Engineer: The target is a CheW-like domain-containing protein from Zetaproteobacteria: MSQMKTSRSRLLTCQVDNQWLALAVEELSEVVTPQRRTEMPLSPKSVNGLINLRGKILTELDIRKILELPPREDETLYRTIILEGLDGEGFGLTVDAVGEVINMQVENYESTPDSLNDCWKSVCHGVLKQDKGILIMLDVAKLIAKSMPEVPER

The starting design is a 69-residue minibinder: MNPKVRQFKREALANIRKWFRQNPGKTPKDFENMVKRMLAEVEDPGIKEIYEEMLKVLQKLLAEYEAEQ

A model of the two together, with the target as the first chain:
Amino acid sequence: MSQMKTSRSRLLTCQVDNQWLALAVEELSEVVTPQRRTEMPLSPKSVNGLINLRGKILTELDIRKILELPPREDETLYRTIILEGLDGEGFGLTVDAVGEVINMQVENYESTPDSLNDCWKSVCHGVLKQDKGILIMLDVAKLIAKSMPEVPER
Amino acid sequence: MNPKVRQFKREALANIRKWFRQNPGKTPKDFENMVKRMLAEVEDPGIKEIYEEMLKVLQKLLAEYEAEQ
């Protein structure tokens, strides 16, 4: 069956405040180590500043600040996920750690549970049940909207 | 206009009003000078260019803020 694998999404797992998240690999271009940031005047608190990644100027968003979570204990221990497909709007998303790339098991996917914490509900499109807990399926558009008043592309 | 500058502009006037509420006795020139000092410390040429565009936007918005007073 030549098409059975093409309908499955590969997911990058990552961690924020001990919560495991996932996003589809096609929504990101790369993961990078901490980059030098330049402070932005009058920026929202969720924006750490601008970074220059090999000539591309990106807005660095801090998911902990977007969700009003406590700051990291060690501000040097993070990774930045470079988001894809935002047409002229470049964003990097800081997370505490990056995990493995996994294949999405569609049978384990559920819509957002009513019992999920409200902050995580506001930025997800569902959950993926795993043996050791859930993965929150990150909704990048909702996350960016929560960080900023205007969606970069309609 | 650079997308970063456009996004900055959307809330900039509201943020300017907030700044003056929090900084009584300061003038639009004081605010502009603060931003110029931040710009002078920017080392990356690409980011500096974006911030120069932001400063032009701020200068126009500060004039608008003054007209409201």
């Amino acid at each position: 069956m030549s098409q059975m694998k093409t309908s499955r999404s590969r997911l990058l797992t990552c961690q924020v405040d001990n919560q495991w998240l996932a996003l589809a690999v096609e929504e990101l271009s790369e993961v990078v180590t901490p980059q030098r940031r330049t402070e932005m005047p009058l920026s929202p608190k969720s924006v750490n500043g601008l970074i220059n990644l090999r000539g591309k100027i990106l807005t660095e968003l801090d998911i902990r600040k977007i969700l009003e979570l406590p700051p990291r204990e060690d501000e040097t221990l993070y990774r930045t996920i470079i988001l894809e497909g935002l047409d002229g709007e470049g964003f990097g998303l800081t997370v505490d750690a990056v995990g493995e790339v996994i294949n999405m098991q569609v049978e384990n996917y559920e819509s957002t549970p009513d019992s999920l914490n409200d902050c995580w509900k506001s930025v997800c499109h569902g959950v993926l049940k795993q043996d050791k807990g859930i993965l929150i399926m990150l909704d990048v558009a909702k996350l960016i909207a929560k960080s900023m008043p205007e969606v970069p592309e309609r | 206009m650079n997308p970063k500058v456009r996004q900055f502009k959307r809330e900039a006037l509201a943020n300017i009003r907030k700044w003056f509420r929090q900084n009584p006795g300061k003038t639009p020139k004081d605010f502009e000078n603060m931003v110029k000092r931040m710009l002078a410390e920017v080392e990356d040429p690409g980011i500096k260019e974006i911030y120069e565009e932001m400063l032009k936007v701020l200068q126009k918005l500060l004039a608008e803020y003054e007209a409201e007073q």

How does it sit?

Analyst: All structures and outcomes here are computed rather than measured, so real binding may differ. On binder helix 1, Lys4 hydrogen-bonds to target Thr59 and Gly90, while Phe8 rests against target Leu42. Helix 2 lays Met38 across target Glu39 to Pro41. Helix 3 sets Ile47 against target Leu50 and Ile57, and Tyr51 along target Thr38 to Pro41.

Engineer: How does the first trial, p.Glu11Met/p.Asn15Ile/p.Phe31Trp/p.Asp44Thr, bind compared with the start?

Analyst: Far more weakly, by prediction, so the start remains the incumbent. The swaps replace side chains touching target Pro149, Leu42 and Asn52, including the hydrogen-bonding binder residues Asn15 and Asp44. The variant has no reliable pose, leaving the cause open.

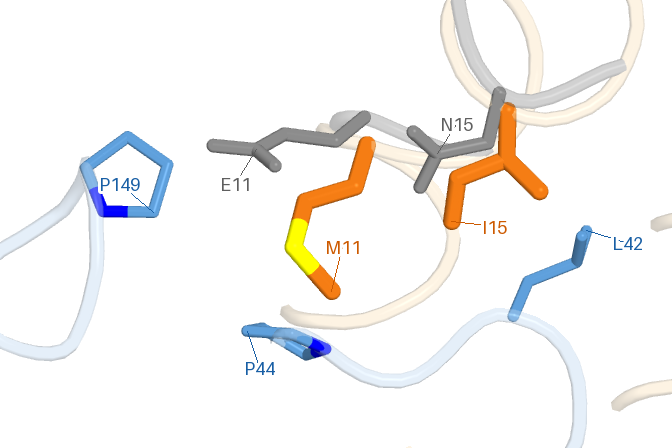
p.Glu11Met/p.Asn15Ile laid onto the earlier pose, with old side chains gray, new ones orange, and target Leu42, Pro44 and Pro149 blue. These views use one predicted model apiece and draw its polar contacts as dashes; only those that persist from model to model count as bonds in the text.

Engineer: Before I order p.Ile16Leu, does it hurt binding?

Analyst: No, it is predicted to help, and it carries forward. On helix 1, Ile16 only grazes target Leu42, whereas leucine packs against it, joined by binder Trp19. Branching farther from the backbone probably improves the hydrophobic fit.

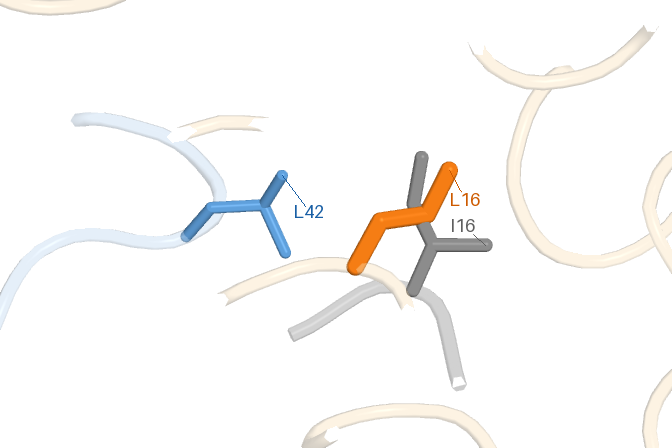
p.Ile16Leu beside target Leu42.

Engineer: Does p.Lys4Pro/p.Glu11Trp/p.Arg21Glu/p.Gly25Asp push affinity up or down?

Analyst: Up, in the prediction, making this the incumbent. The pose shifts. Where binder Glu11 merely brushes the target, Trp11 nestles among target Met40, Ser43, Pro44, Val47, Met148 and Pro149, a mostly nonpolar patch that plausibly suits a large ring. Binder Pro4 touches target Leu50 and Ile57 but lacks lysine's hydrogen bonds, and binder Glu21 and Asp25 make no lasting contact. This trial cannot credit any single swap.

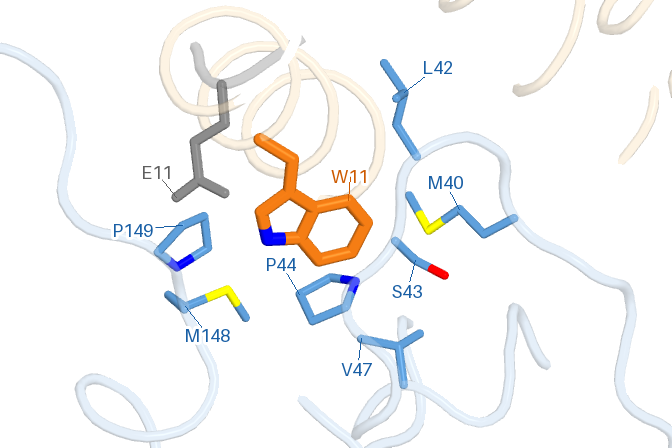
p.Glu11Trp among target Met40, Pro44, Val47, Met148 and Pro149.

Engineer: True or false: p.Pro3Leu/p.Gln7Met/p.Ala12Val/p.Tyr51Leu would favor binding relative to the incumbent.

Analyst: False; it is expected to disfavor binding. Binder Gln7's hydrogen bond to target Thr59 disappears, as does binder Tyr51's to the backbone of target Glu39. In a shifted pose, binder Leu3 and Met7 find new contacts, while Val12 and Leu51 hold none. The added packing may not repay the lost bonds.

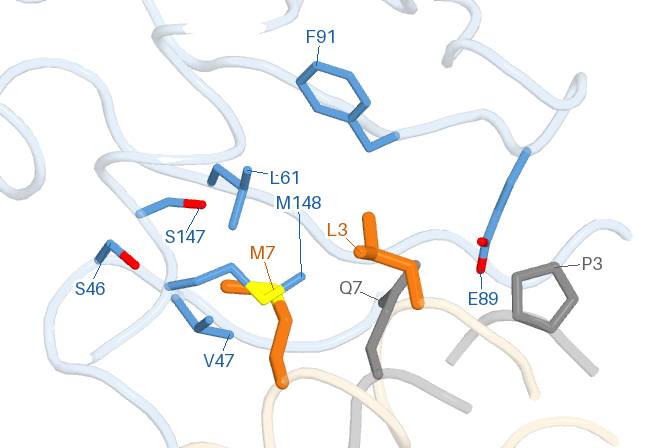
p.Pro3Leu/p.Gln7Met with target Val47, Leu61, Glu89, Phe91 and Met148.

Engineer: How does p.Ile47Val bind compared with the incumbent?

Analyst: About equally in the model, so Ile47 stays. Valine is one carbon shorter but still reaches target Thr38, Leu50 and Ile57, which apparently suffices.

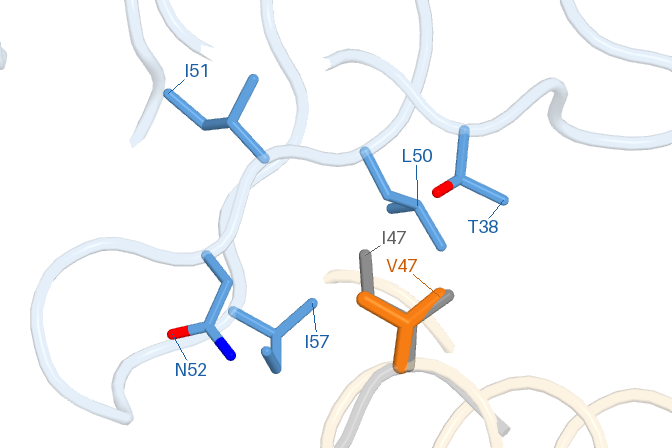
p.Ile47Val with target Thr38, Leu50 and Ile57.

Engineer: Before p.Phe8Asp goes on the order sheet, does it hurt?

Analyst: Yes, predicted binding suffers badly. Binder Phe8 covers target Pro41 and Leu42. With aspartate the pose shifts, position 8 meets target Val151 instead, and binder Gln7 loses its hydrogen bond. A short, charged side chain is probably a poor cover for that nonpolar loop.

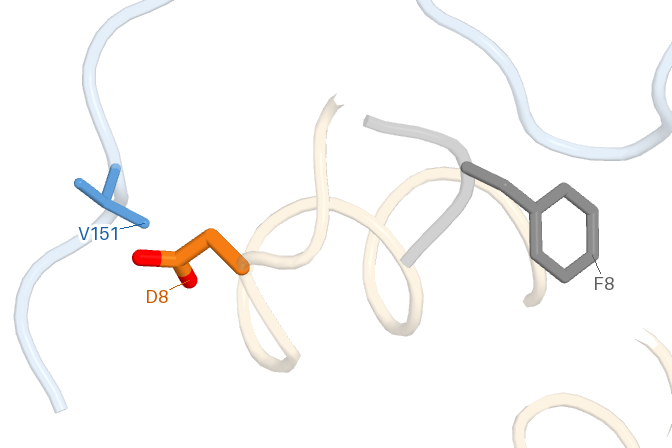
p.Phe8Asp near target Val151, with the old binder laid onto the new pose.

Engineer: Which way does p.Arg10Lys move affinity?

Analyst: Neither way, the prediction suggests. On helix 1, Arg10 forms a salt bridge with target Glu89, while lysine keeps no stable contact. That bridge seems dispensable, though the incumbent retains it.

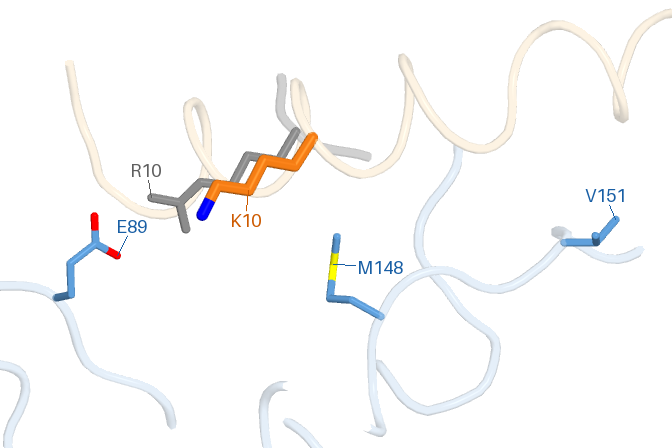
p.Arg10Lys with target Glu89, Met148 and Val151.

Engineer: True or false: p.Ala14Gln/p.Val35Ile/p.Met38Ala/p.Asp44Glu would favor binding.

Analyst: False; modelled binding is about the same, and none is kept. Binder Ile35 still touches target Pro41, but Gln14 only skims target Pro149, Ala38 lets go of target Glu39 and Pro41, and Glu44 loses the hydrogen bond to target Asn52. New hydrogen bonds from binder Trp11 and Asn15 to the backbone of target Leu42 may compensate.

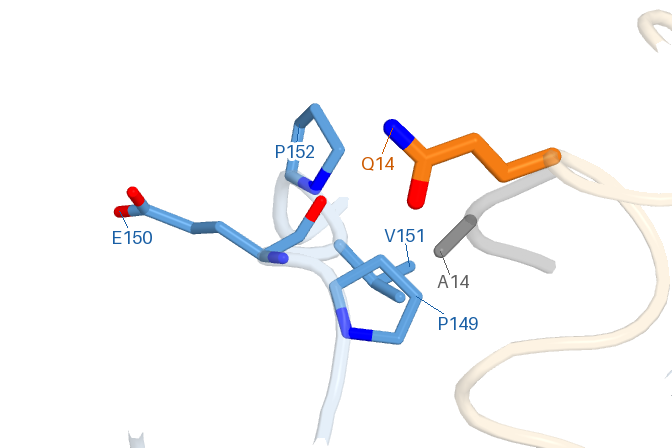
p.Ala14Gln beside target Pro149 to Pro152.

Engineer: Describe how p.Pro4Ile/p.Arg10Lys/p.Ala14Leu/p.Ile47Phe binds.

Analyst: More weakly than the incumbent, as computed. Binder Ile4 keeps proline's partners, Leu14 only brushes target Pro149, and Phe47 extends to target Ile51 and Asn52. However, the salt bridges to target Glu89 vanish, along with binder Gln7's hold on target Thr59 and Phe91. Added bulk may unsettle helix 1, but no swap can be singled out.

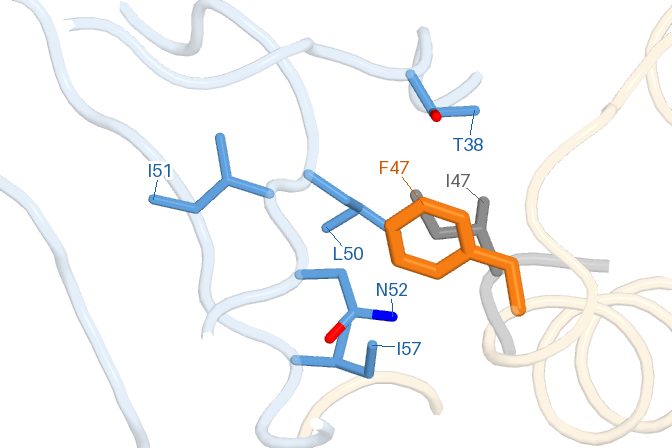
p.Ile47Phe with target Thr38, Leu50, Ile51, Asn52 and Ile57.

Engineer: If I order p.Met38Leu, does binding suffer?

Analyst: No, it is predicted to be essentially neutral, and Met38 stays. Leucine keeps target Glu39 but loses target Pro41, so methionine's longer reach from helix 2 seems to matter little.

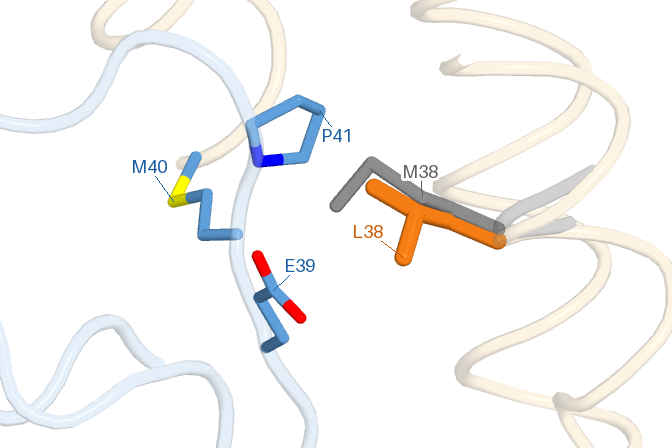
p.Met38Leu beside target Glu39, Met40 and Pro41.

Engineer: What is your opinion of p.Arg10Asn/p.Asn15Trp/p.Glu43Val/p.Ile50Phe: affinity up or down?

Analyst: Sharply down, by prediction. Binder positions 10 and 43 lose their salt bridges to target Glu89 and Arg36, and binder Asp44 stops packing against target Asn52. Binder Trp15 engages target Leu42, and Phe50 keeps target Ile57. Lost charge pairing and two bulky rings may each contribute.

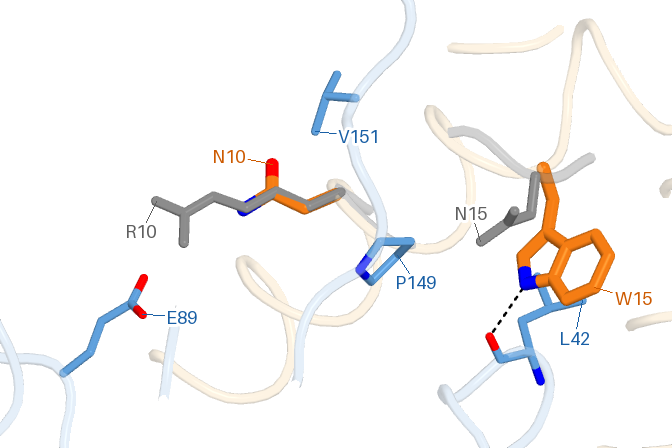
p.Arg10Asn/p.Asn15Trp with target Leu42, Glu89, Pro149 and Val151.

Engineer: True or false: p.Pro3Ile would favor binding.

Analyst: False; expected binding hardly changes, so Pro3 stays. At the start of helix 1, isoleucine touches target Gly88 as well as proline's partner Glu89. That loop probably offers little hydrophobic surface to bury.

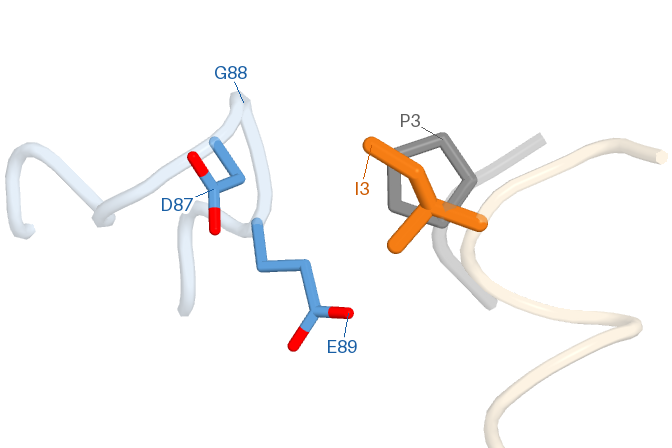
p.Pro3Ile beside target Asp87, Gly88 and Glu89.

Engineer: How does p.Arg6Lys compare?

Analyst: It is modelled to bind much like the incumbent, which stands. On helix 1, arginine's salt bridge to target Glu89 fades to a glancing touch with lysine, so this bridge also looks individually expendable.

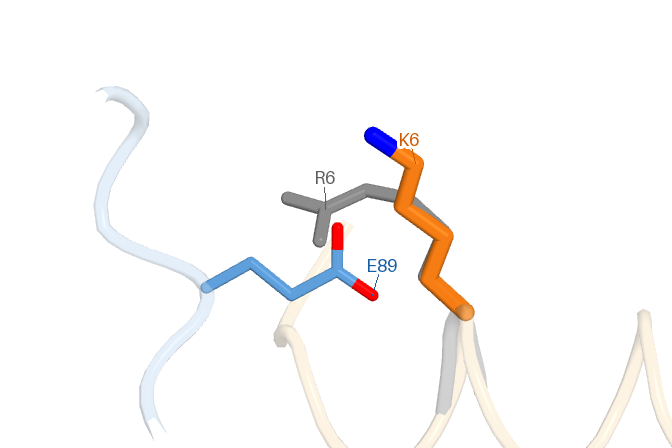
p.Arg6Lys beside target Glu89.

Engineer: Before I add p.Ile47His to the order, does it hurt?

Analyst: No, it is roughly neutral in the prediction, and is not adopted. Histidine keeps isoleucine's partners and adds hydrogen bonds to target Thr38 and the backbone of target Asn52. These may only offset the cost of removing a polar ring from water.

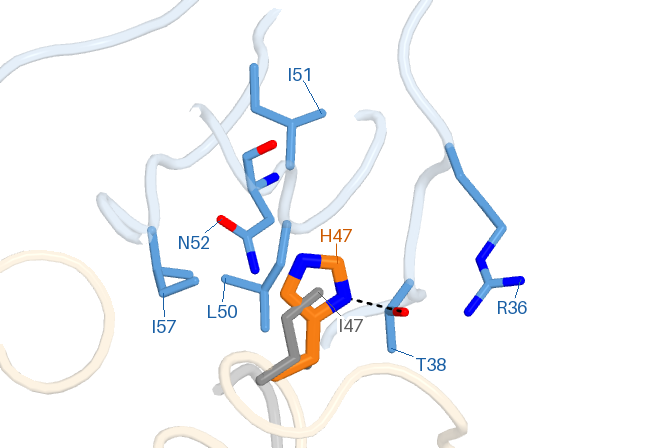
p.Ile47His with target Thr38, Leu50, Asn52 and Ile57.

Engineer: Does p.Pro4Lys send affinity up or down?

Analyst: Up, as computed, and this becomes the incumbent. Restoring the starting lysine trades target Leu50 for Leu58, keeps target Ile57, and recovers hydrogen bonds to target Thr59 and the Gly90 backbone. Its long chain can pack while its amine donates bonds, which likely explains its advantage over proline.

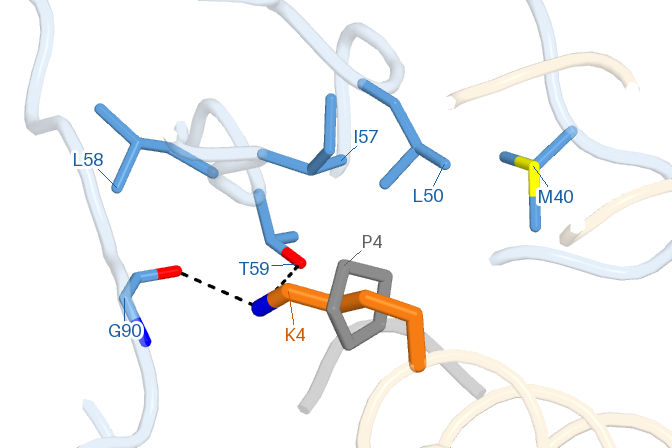
p.Pro4Lys with target Leu50, Ile57, Leu58, Thr59 and Gly90.

Engineer: True or false: p.Asp25Gly would favor binding.

Analyst: False; predicted binding is essentially unaffected, and Asp25 stays. Neither residue in this binder loop makes lasting contact with the target.

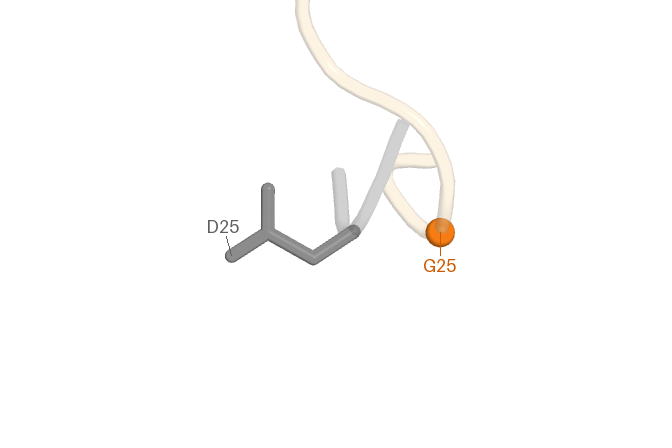
p.Asp25Gly, with no target residue near enough to draw.

Engineer: Which design is best overall?

Analyst: The one carrying p.Glu11Trp/p.Ile16Leu/p.Arg21Glu/p.Gly25Asp, predicted to bind far better than the start, with a confidently modelled interface: MNPKVRQFKRWALANLRKWFEQNPDKTPKDFENMVKRMLAEVEDPGIKEIYEEMLKVLQKLLAEYEAEQ

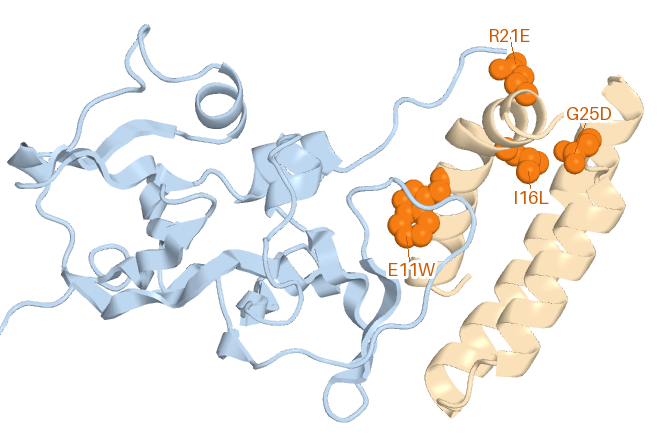
The final complex, with the target pale blue, the binder pale orange and side chains that differ from the start as orange spheres.

Engineer: What does this target want from a binder?

Analyst: The predictions favor nonpolar cover for the target loop around Pro41 and Leu42, with phenylalanine at binder position 8 and leucine at 16. Tryptophan at 11 probably helps, though it is never tested alone. They also favor a long hydrogen-bond donor, lysine, at binder position 4, reaching target Thr59 and Gly90. Binder Gln7 and Tyr51 look worth keeping for their hydrogen bonds, although the evidence comes from combined swaps.

Binder position 47 accepts isoleucine, valine or histidine against the target's strands, and positions 3, 6, 10, 25 and 38 tolerate the single swaps tried. The predictions disfavor aspartate at 8, proline in place of lysine at 4 and, more tentatively, trading several polar contacts for hydrophobic bulk at once.